A lone tyrosine was the only aromatic residue in this site on IMP cyclohydrolase from Thermotogales, a surface rich in glycines and charged side chains. The binder was a nanobody. Every structure and outcome here was predicted computationally, and none was tested by experiment.

The target: MNIKRALISVSNKSRIVDFAKKLEEFGVEIISTGGTAKLLEENGIRVKRVSKITGFPEILGGRVKTLHPKIFGAILAKFDNKEHLRDLSENDIVPIDMVVVNLYPFEKVAKETRNEETLIENIDIGGVSLLRAAAKNYRDVVVISDPEDYEKVIRSLEECGDVPLQKRRIFALKAFYRTMKYDAEIHSVLSELFASENF

The starting nanobody: QVQLVESGGGMVQPGGSLRLSCAASGFDFDNYSMSWVRRAPGKGPEWVSVINDDDEYISYADSVEGRFTISRDNAKNTLYLQMNSLKPEDTALYYCARNALHNYLVIAYWGQGTQVTVSS

Backbone model:
Amino acid sequence: MNIKRALISVSNKSRIVDFAKKLEEFGVEIISTGGTAKLLEENGIRVKRVSKITGFPEILGGRVKTLHPKIFGAILAKFDNKEHLRDLSENDIVPIDMVVVNLYPFEKVAKETRNEETLIENIDIGGVSLLRAAAKNYRDVVVISDPEDYEKVIRSLEECGDVPLQKRRIFALKAFYRTMKYDAEIHSVLSELFASENF
Amino acid sequence: QVQLVESGGGMVQPGGSLRLSCAASGFDFDNYSMSWVRRAPGKGPEWVSVINDDDEYISYADSVEGRFTISRDNAKNTLYLQMNSLKPEDTALYYCARNALHNYLVIAYWGQGTQVTVSS
């Protein structure tokens, strides 16, 4: 099982250009959106935009960007299931084999503002959902939530042309840990904020 | 830590042009949508324009559409506003603003402003 398509959407852009260039050298097609896509394009990397894949624009002030069946069907399909493969084919969905997403720490948002509207509008839904979907489907999708793991991925591709199941499991656990901590950060901040409003 | 520093304001005659710049620091500029907001003498804030993080969404207030152009250079952490065909009613303090991380319709942080005065 090889890696043909990667979805990349990262808040921390450290080493992402170098990682994407190396993926491209292995023949991996890059899908991206937002400032990540722009950065990669400016560095000469061929990027397919999420909006081009879905045929659907970013809406609701950017609250809905990647939450689309063509993206999540591409991530959640099990390749050993004939009915899933038929669903992909019948709906013109091309699989995504790798998801690279990292989240802006909510604790940093809370240090910048105590304004309730601003706090709410800094909650990441799309990125969290991508991580959870990819981690759920770890047998078929490599999920990368930590820039420190980029080199491990490249080494695996160099050594055997794929990422072995044992590493996929580790990456999936890291992704679920990150989303767990993210929700805990949000809960802690909002609990404090709502208590201070005398409920 | 978050800093937005506007420049390029000044006095100009009606019909003239100015280019405003906003130098951003202390945050990952290319993660955020950015806006221009202005405050005319004796008036509250008026939204002028917004550009999202990859330039695919750009919008203007009706009062400036066709005359003003918002742009950004993510490599330089800089937001721009090209203002053409200026009118006396464009006289205002112009603020660079950072939108909320996940909503380009919500303004979360403001700069200090740069004065634009359009008069004969």
């Amino acid at each position: 099982m090889n890696i043909k398509r990667a979805l990349i959407s990262v808040s921390n852009k450290s080493r992402i250009v170098d990682f994407a260039k190396k993926l491209e050298e292995f023949g991996v097609e890059i899908i991206s959106t937002g400032g990540t896509a722009k950065l990669l394009e400016e560095n000469g990397i061929r990027v397919k935009r999420v909006s081009k894949i879905t045929g659907f624009p970013e809406i609701l002030g950017g609250r809905v960007k990647t939450l689309h069946p063509k993206i999540f069907g591409a991530i959640l399909a099990k390749f050993d299931n004939k009915e899933h493969l038929r669903d992909l084919s019948e709906n013109d969905i091309v699989p995504i084999d790798m998801v690279v997403v990292n989240l802006y720490p909510f604790e940093k948002v809370a240090k910048e503002t105590r304004n309730e509207e601003t706090l709410i509008e800094n909650i990441d839904i799309g990125g969290v959902s991508l991580l959870r979907a990819a981690a759920k489907n770890y047998r078929d999708v490599v999920v990368i939530s930590d820039p420190e793991d980029y080199e491990k991925v490249i080494r695996s591709l160099e050594e055997c042309g794929d990422v072995p199941l044992q590493k996929r499991r580790i990456f999936a656990l890291k992704a679920f840990y990150r989303t767990m901590k993210y929700d805990a950060e949000i809960h802690s901040v909002l609990s404090e904020l709502f208590a201070s409003e005398n409920f | 830590q978050v800093q937005l520093v506007e420049s390029g304001g000044g006095m100009v005659q009606p019909g003239g042009s100015l280019r405003l710049s906003c130098a951003a620091s202390g945050f990952d500029f290319d993660n955020y949508s950015m806006s221009w907001v202005r405050r005319a003498p004796g008036k509250g804030p008026e939204w002028v324009s917004v550009i999202n993080d990859d330039d695919e969404y750009i919008s203007y207030a009706d009062s400036v559409e066709g005359r003003f152009t918002i742009s950004r250079d993510n490599a330089k952490n800089t937001l721009y506003l090209q203002m053409n065909s200026l009118k006396p009613e464009d006289t205002a303090l112009y603020y660079c603003a950072r939108n909320a991380l996940h909503n380009y319709l919500v303004i979360a942080y403001w700069g200090q402003g740069t004065q634009v005065t359009v008069s004969s």

Numbering runs sequentially along each chain, not by an antibody scheme. Each variant was built from, and compared with, the best design so far, the incumbent.

## Variant 1: D30Y+A108E

We began in two binder loops. D30 in CDR1 formed a salt bridge with target K13, while A108 in CDR3 only grazed target T118. With D30Y+A108E, predicted binding was improved, and this became the incumbent.

Y30 lay against target K13, G35, L39 and E42, hydrogen bonding to E42, and binder D28 took over the salt bridge. E108 met target T118 and hydrogen bonded to N122. Either larger side chain may have helped by reaching unused surface.

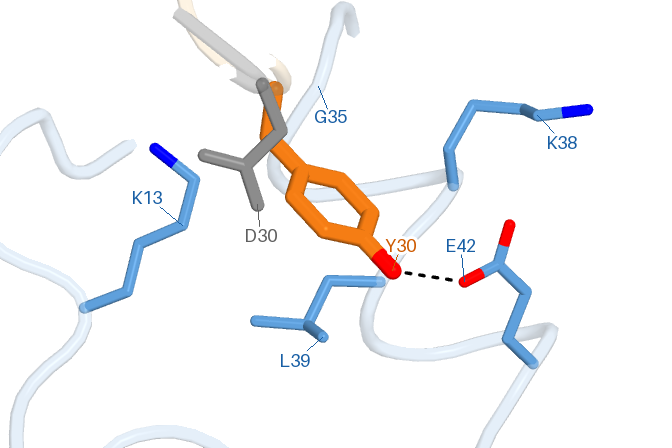
D30Y, with the old side chain gray, the new one orange, and target K13, G35, K38, L39 and E42 blue. Dashes in these pictures mark polar contacts in a single prediction; the text goes by what most predictions agree on, which may be fewer bonds.

## Variant 2: Y30H+N103Y

Next, that new tyrosine became histidine, and binder N103, which touched target G61 and hydrogen bonded to E121, became tyrosine. The pair was predicted to impair binding severely.

No reliable pose emerged, so we had no new contacts to inspect. Histidine may have fallen short of target E42, or tyrosine may have crowded CDR3.

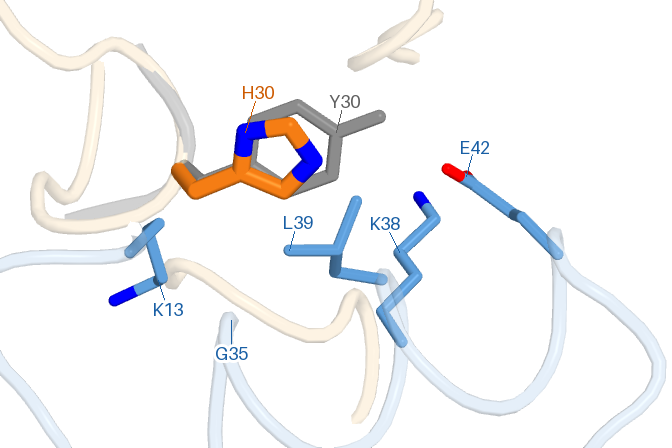
Y30H beside target K13, G35, L39 and E42.

## Variant 3: E56R+Y104F

In CDR2, E56 paired with target R49 and hydrogen bonded to S51. The binder's Y104 rested on target E58, G61 and G62, with a backbone hydrogen bond to G61. After E56R+Y104F, the modelled interface deteriorated sharply.

The nanobody could not be placed with confidence. An arginine facing target R49 suggested repulsion, although the missing tyrosine hydroxyl could also have mattered.

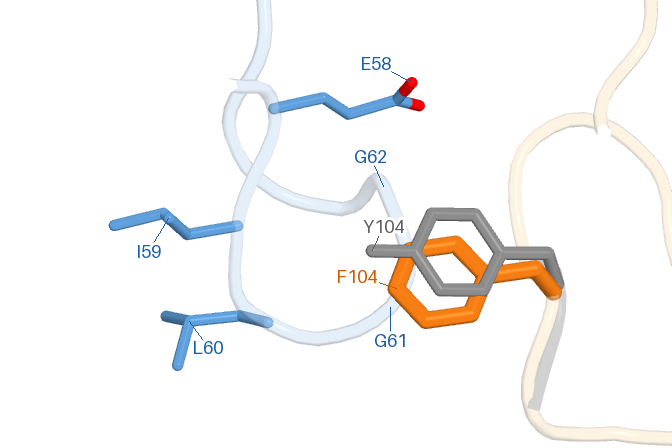
Y104F, overlaid on the incumbent's pose, with target residues E58 through G62.

## Variant 4: R98N+Y104N

Here binder Y104 lost its ring altogether, and R98, the salt-bridge partner of target E112, also became asparagine. Predicted binding was reduced.

N98 made no lasting contact. N104 kept the backbone bond to target G61 but no longer covered E58 or G62. The cost probably came from the lost charge pair, the smaller contact surface, or both.

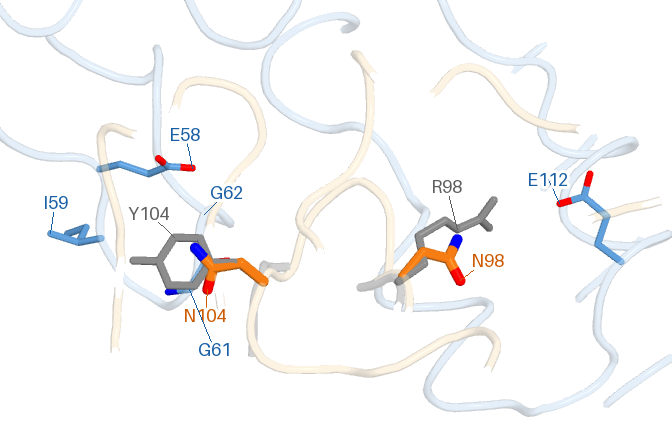
R98N+Y104N with target E58, G61, G62 and E112.

## Variant 5: L101M

Now we came to that lone aromatic, the target's own Y104. Binder L101 leaned on it and on target N122, to which its backbone hydrogen bonded. The single substitution L101M was predicted to boost binding and was carried forward.

Methionine kept the tyrosine contact and the backbone bond but stopped pressing on N122. In CDR1, N31 settled against target S11, while Y30 left K13. Perhaps the flexible, unbranched side chain fitted the ring more comfortably.

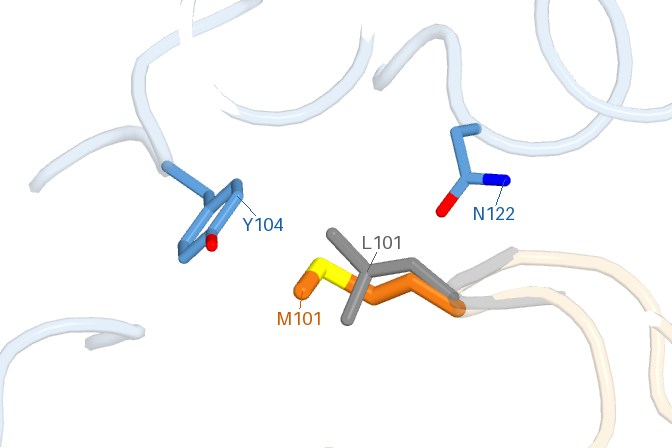
L101M next to target Y104 and N122.

## Variant 6: D54Q+D55Y

Back in CDR2, D54 hydrogen bonded to the backbone of target G34 and paired with R49, though it sat near the like charge of E58. Binder D55 paired with target K38. Replacing both acids was predicted to destabilize the complex greatly.

There was no trustworthy pose to read, but removing two charges that complemented a basic patch was a plausible cause.

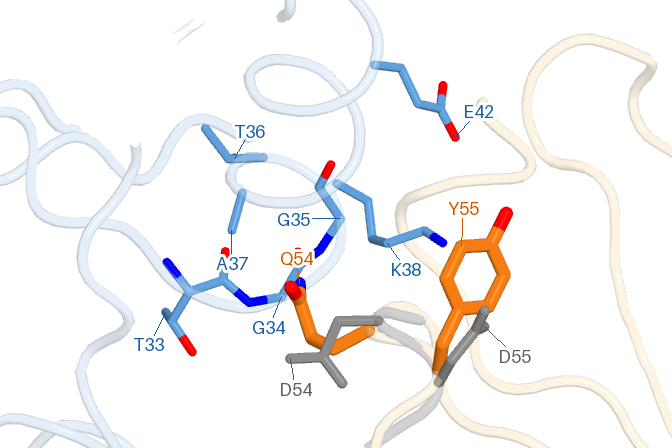
D54Q+D55Y, overlaid on the incumbent's pose, near target G34, G35 and K38.

## Variant 7: L105N+Y109R

In CDR3, L105 touched target G61, and Y109 hydrogen bonded to both the backbone and side chain of target E112. L105N+Y109R was predicted to stabilize the complex, giving us a new incumbent.

Yet N105 only brushed G61, and R109 hardly reached E112, so the contacts did not explain the gain. Longer-range attraction between arginine and this acidic region was one possibility.

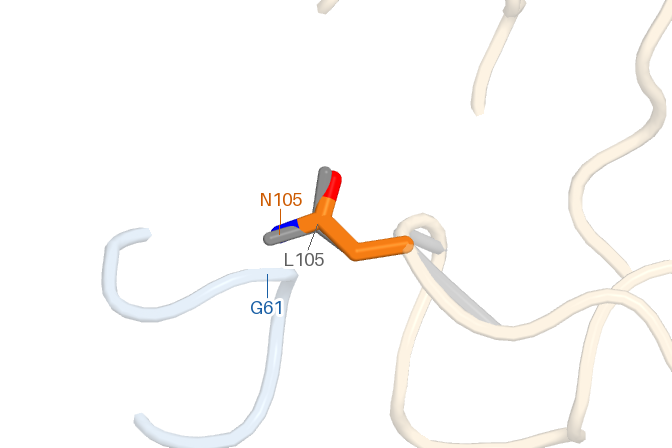
L105N beside target G61.

## Variant 8: M101I+H102F

Binder M101 lay on the target tyrosine. Its neighbour H102 sat against target N122, I123 and D124, with a backbone bond to E121. Changing them to isoleucine and phenylalanine was predicted to diminish binding.

I101 lost the tyrosine contact, whereas F102 kept the histidine's partners and added a backbone bond to target R63. Isoleucine's early branch may have fitted poorly, or a nonpolar ring may have suited the acidic surroundings less well.

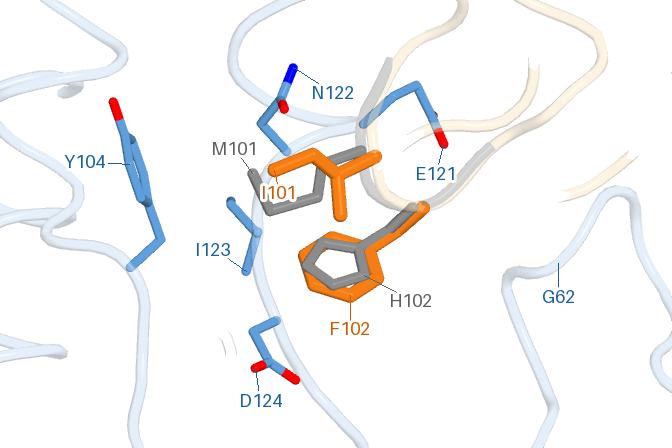
M101I+H102F with target Y104 and E121 through D124.

## Variant 9: Y30V+D55E

This variant shrank binder Y30, which spanned target G35, L39 and E42, and lengthened binder D55, the partner of target K38. The modelled interface deteriorated.

E55 preserved its salt bridge. V30 touched target K13 and G35 but reached neither L39 nor E42, and binder D28 lost its pairing with K13. Valine's short reach seemed the likelier cause, though it was not tested alone.

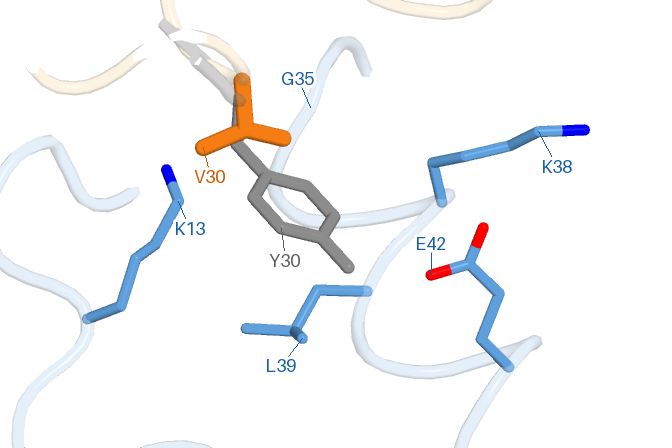
Y30V among target K13, G35, L39 and E42.

## Variant 10: N31Y

N31 in CDR1 nestled against target S11, hydrogen bonding to its backbone and to K13. With tyrosine there, predicted binding was reduced.

Y31 touched more of the target, namely V10, S11, K13 and G35, but traded the original hydrogen bonds for one to the V10 backbone. Well-placed polar contacts apparently mattered more here than extra surface.

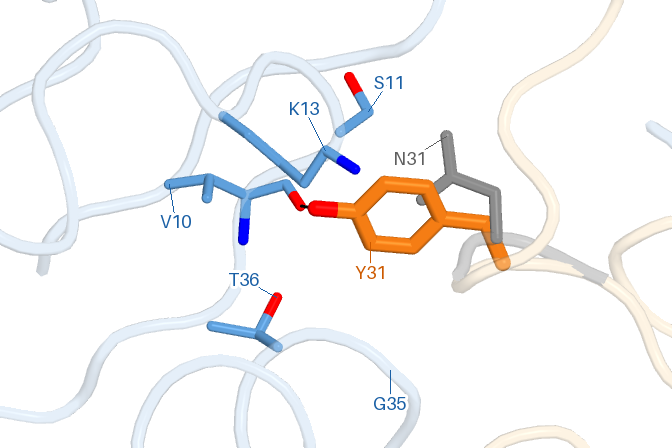
N31Y with target V10, S11, K13 and G35.

## Variant 11: N31W+H102R

The same asparagine then became tryptophan, while binder H102, against target N122 through D124, became arginine. Together they were predicted to diminish binding markedly.

W31 spread over target V10, S11, K13, G35 and T36, keeping the hydrogen bond to S11 but not to K13. R102 gained a salt bridge with target D124 but left I123. Either residue may have been too large for a comfortable fit.

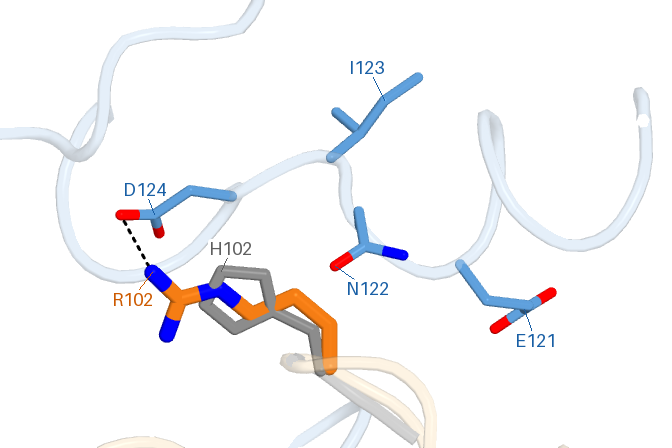
H102R alongside target E121, N122, I123 and D124.

## Variant 12: D53Y

Binder D53 lay over target G34 and G35, hydrogen bonding to the G35 backbone and pairing with K65. On its own, D53Y was predicted to impair binding.

Tyrosine hydrogen bonded to target E58 and K65, but the salt bridge and the G35 bond were gone. Binder N52 and Y104 also lost contacts with E58, and D54 its bond to G34. The ring probably disturbed a network that the small acid supported.

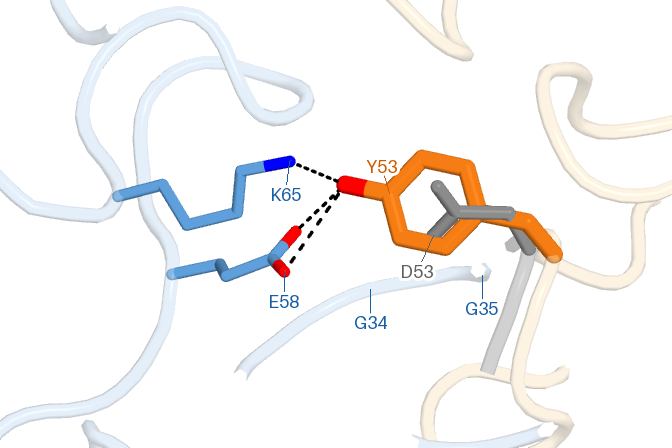
D53Y amid target G34, G35, E58 and K65.

## Variant 13: M101F+H102K

We returned to binder M101, on target Y104, and binder H102, along target E121 through D124. This time, phenylalanine and lysine were predicted to destabilize the complex.

F101 kept the tyrosine contact and reached target S11. K102 lost the backbone bond to target E121 and made only glancing contacts elsewhere. Binder A100, N103 and V106 also lost packing against target E121 or E117, suggesting that CDR3 had shifted.

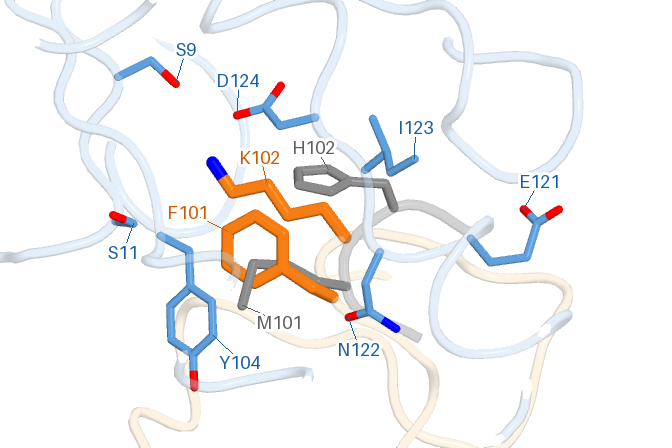
M101F+H102K with target S11, Y104 and E121 through D124.

## Variant 14: Y30D+M101L

These substitutions restored two starting residues, replacing binder Y30, on target G35, L39 and E42, and binder M101, on target Y104. Predicted binding was greatly reduced.

Both resumed their original contacts, and D30 took target K13 back from binder D28. This agreed with the earlier gains, though it did not show how much each reversal cost.

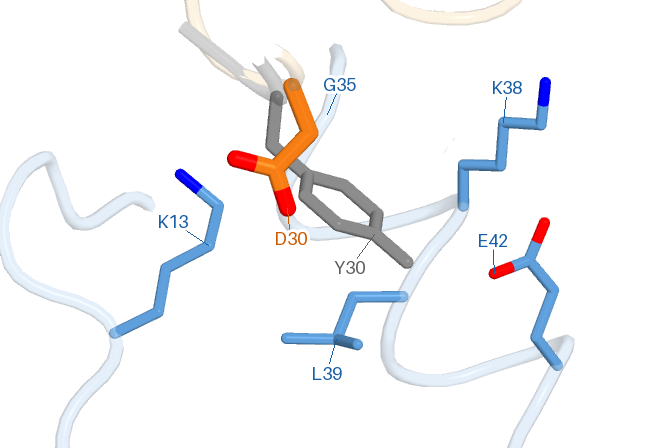
Y30D near target K13, G35, L39 and E42.

## Variant 15: Y104E+R109E

Glutamates replaced binder Y104, which covered target E58, G61 and G62, and binder R109, which skimmed target E112. The modelled interface deteriorated badly.

E104 retained the backbone bond to G61 but brought negative charge close to E58, and E109 found no stable partner. Repulsion from the target's acids and loss of the ring were both likely contributors.

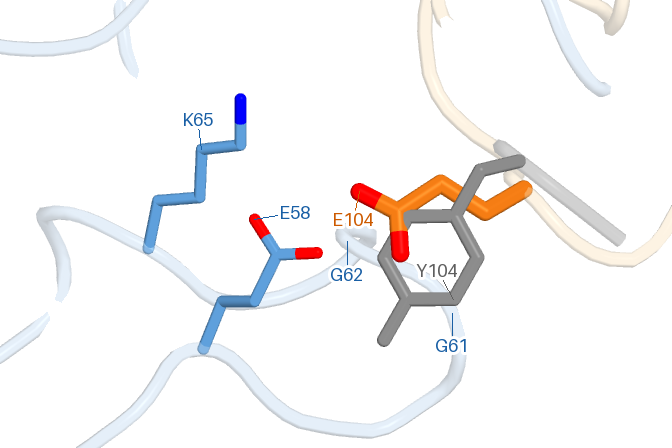
Y104E facing target E58, G61, G62 and K65.

## What the predictions favored

The best design was variant 7, carrying D30Y+L101M+L105N+A108E+Y109R. Its interface was modelled with confidence, and predicted binding was greatly improved over the start.

Its sequence: QVQLVESGGGMVQPGGSLRLSCAASGFDFYNYSMSWVRRAPGKGPEWVSVINDDDEYISYADSVEGRFTISRDNAKNTLYLQMNSLKPEDTALYYCARNAMHNYNVIERWGQGTQVTVSS

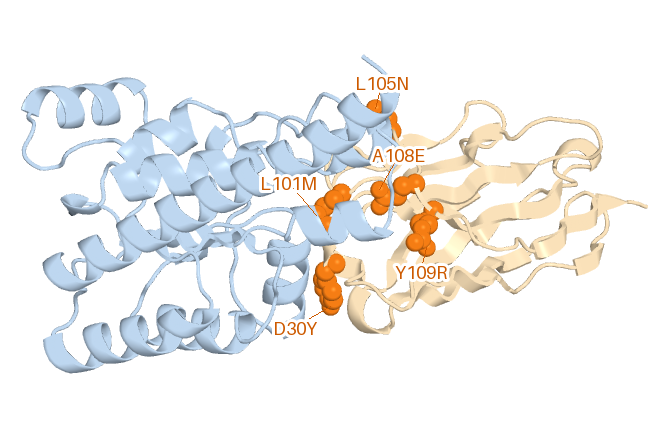
The whole final complex, with the target pale blue, the binder pale orange, and side chains that differ from the start as orange spheres.

In CDR1, the predictions favored tyrosine at 30, long enough to reach target L39 and E42, with binder D28 left to pair with K13. At 31, a compact, hydrogen-bonding asparagine was preferred.

In CDR2, they favored acids from 53 through 56, facing target K65, R49 and K38, although only D53 was tested alone.

In CDR3, they favored flexible methionine at 101 against the target tyrosine, histidine at 102 with its backbone bonded to target E121, and tyrosine at 104 across the target's glycine loop. Binder R98, N105, E108 and R109 completed the best arrangement, but their individual worth, like that of positions 30, 102 and 104, rested on paired substitutions.

The things to avoid, by these predictions, were bulky rings at 31 or 53, removing charges that complemented the target, and placing like charges beside target R49 or E58.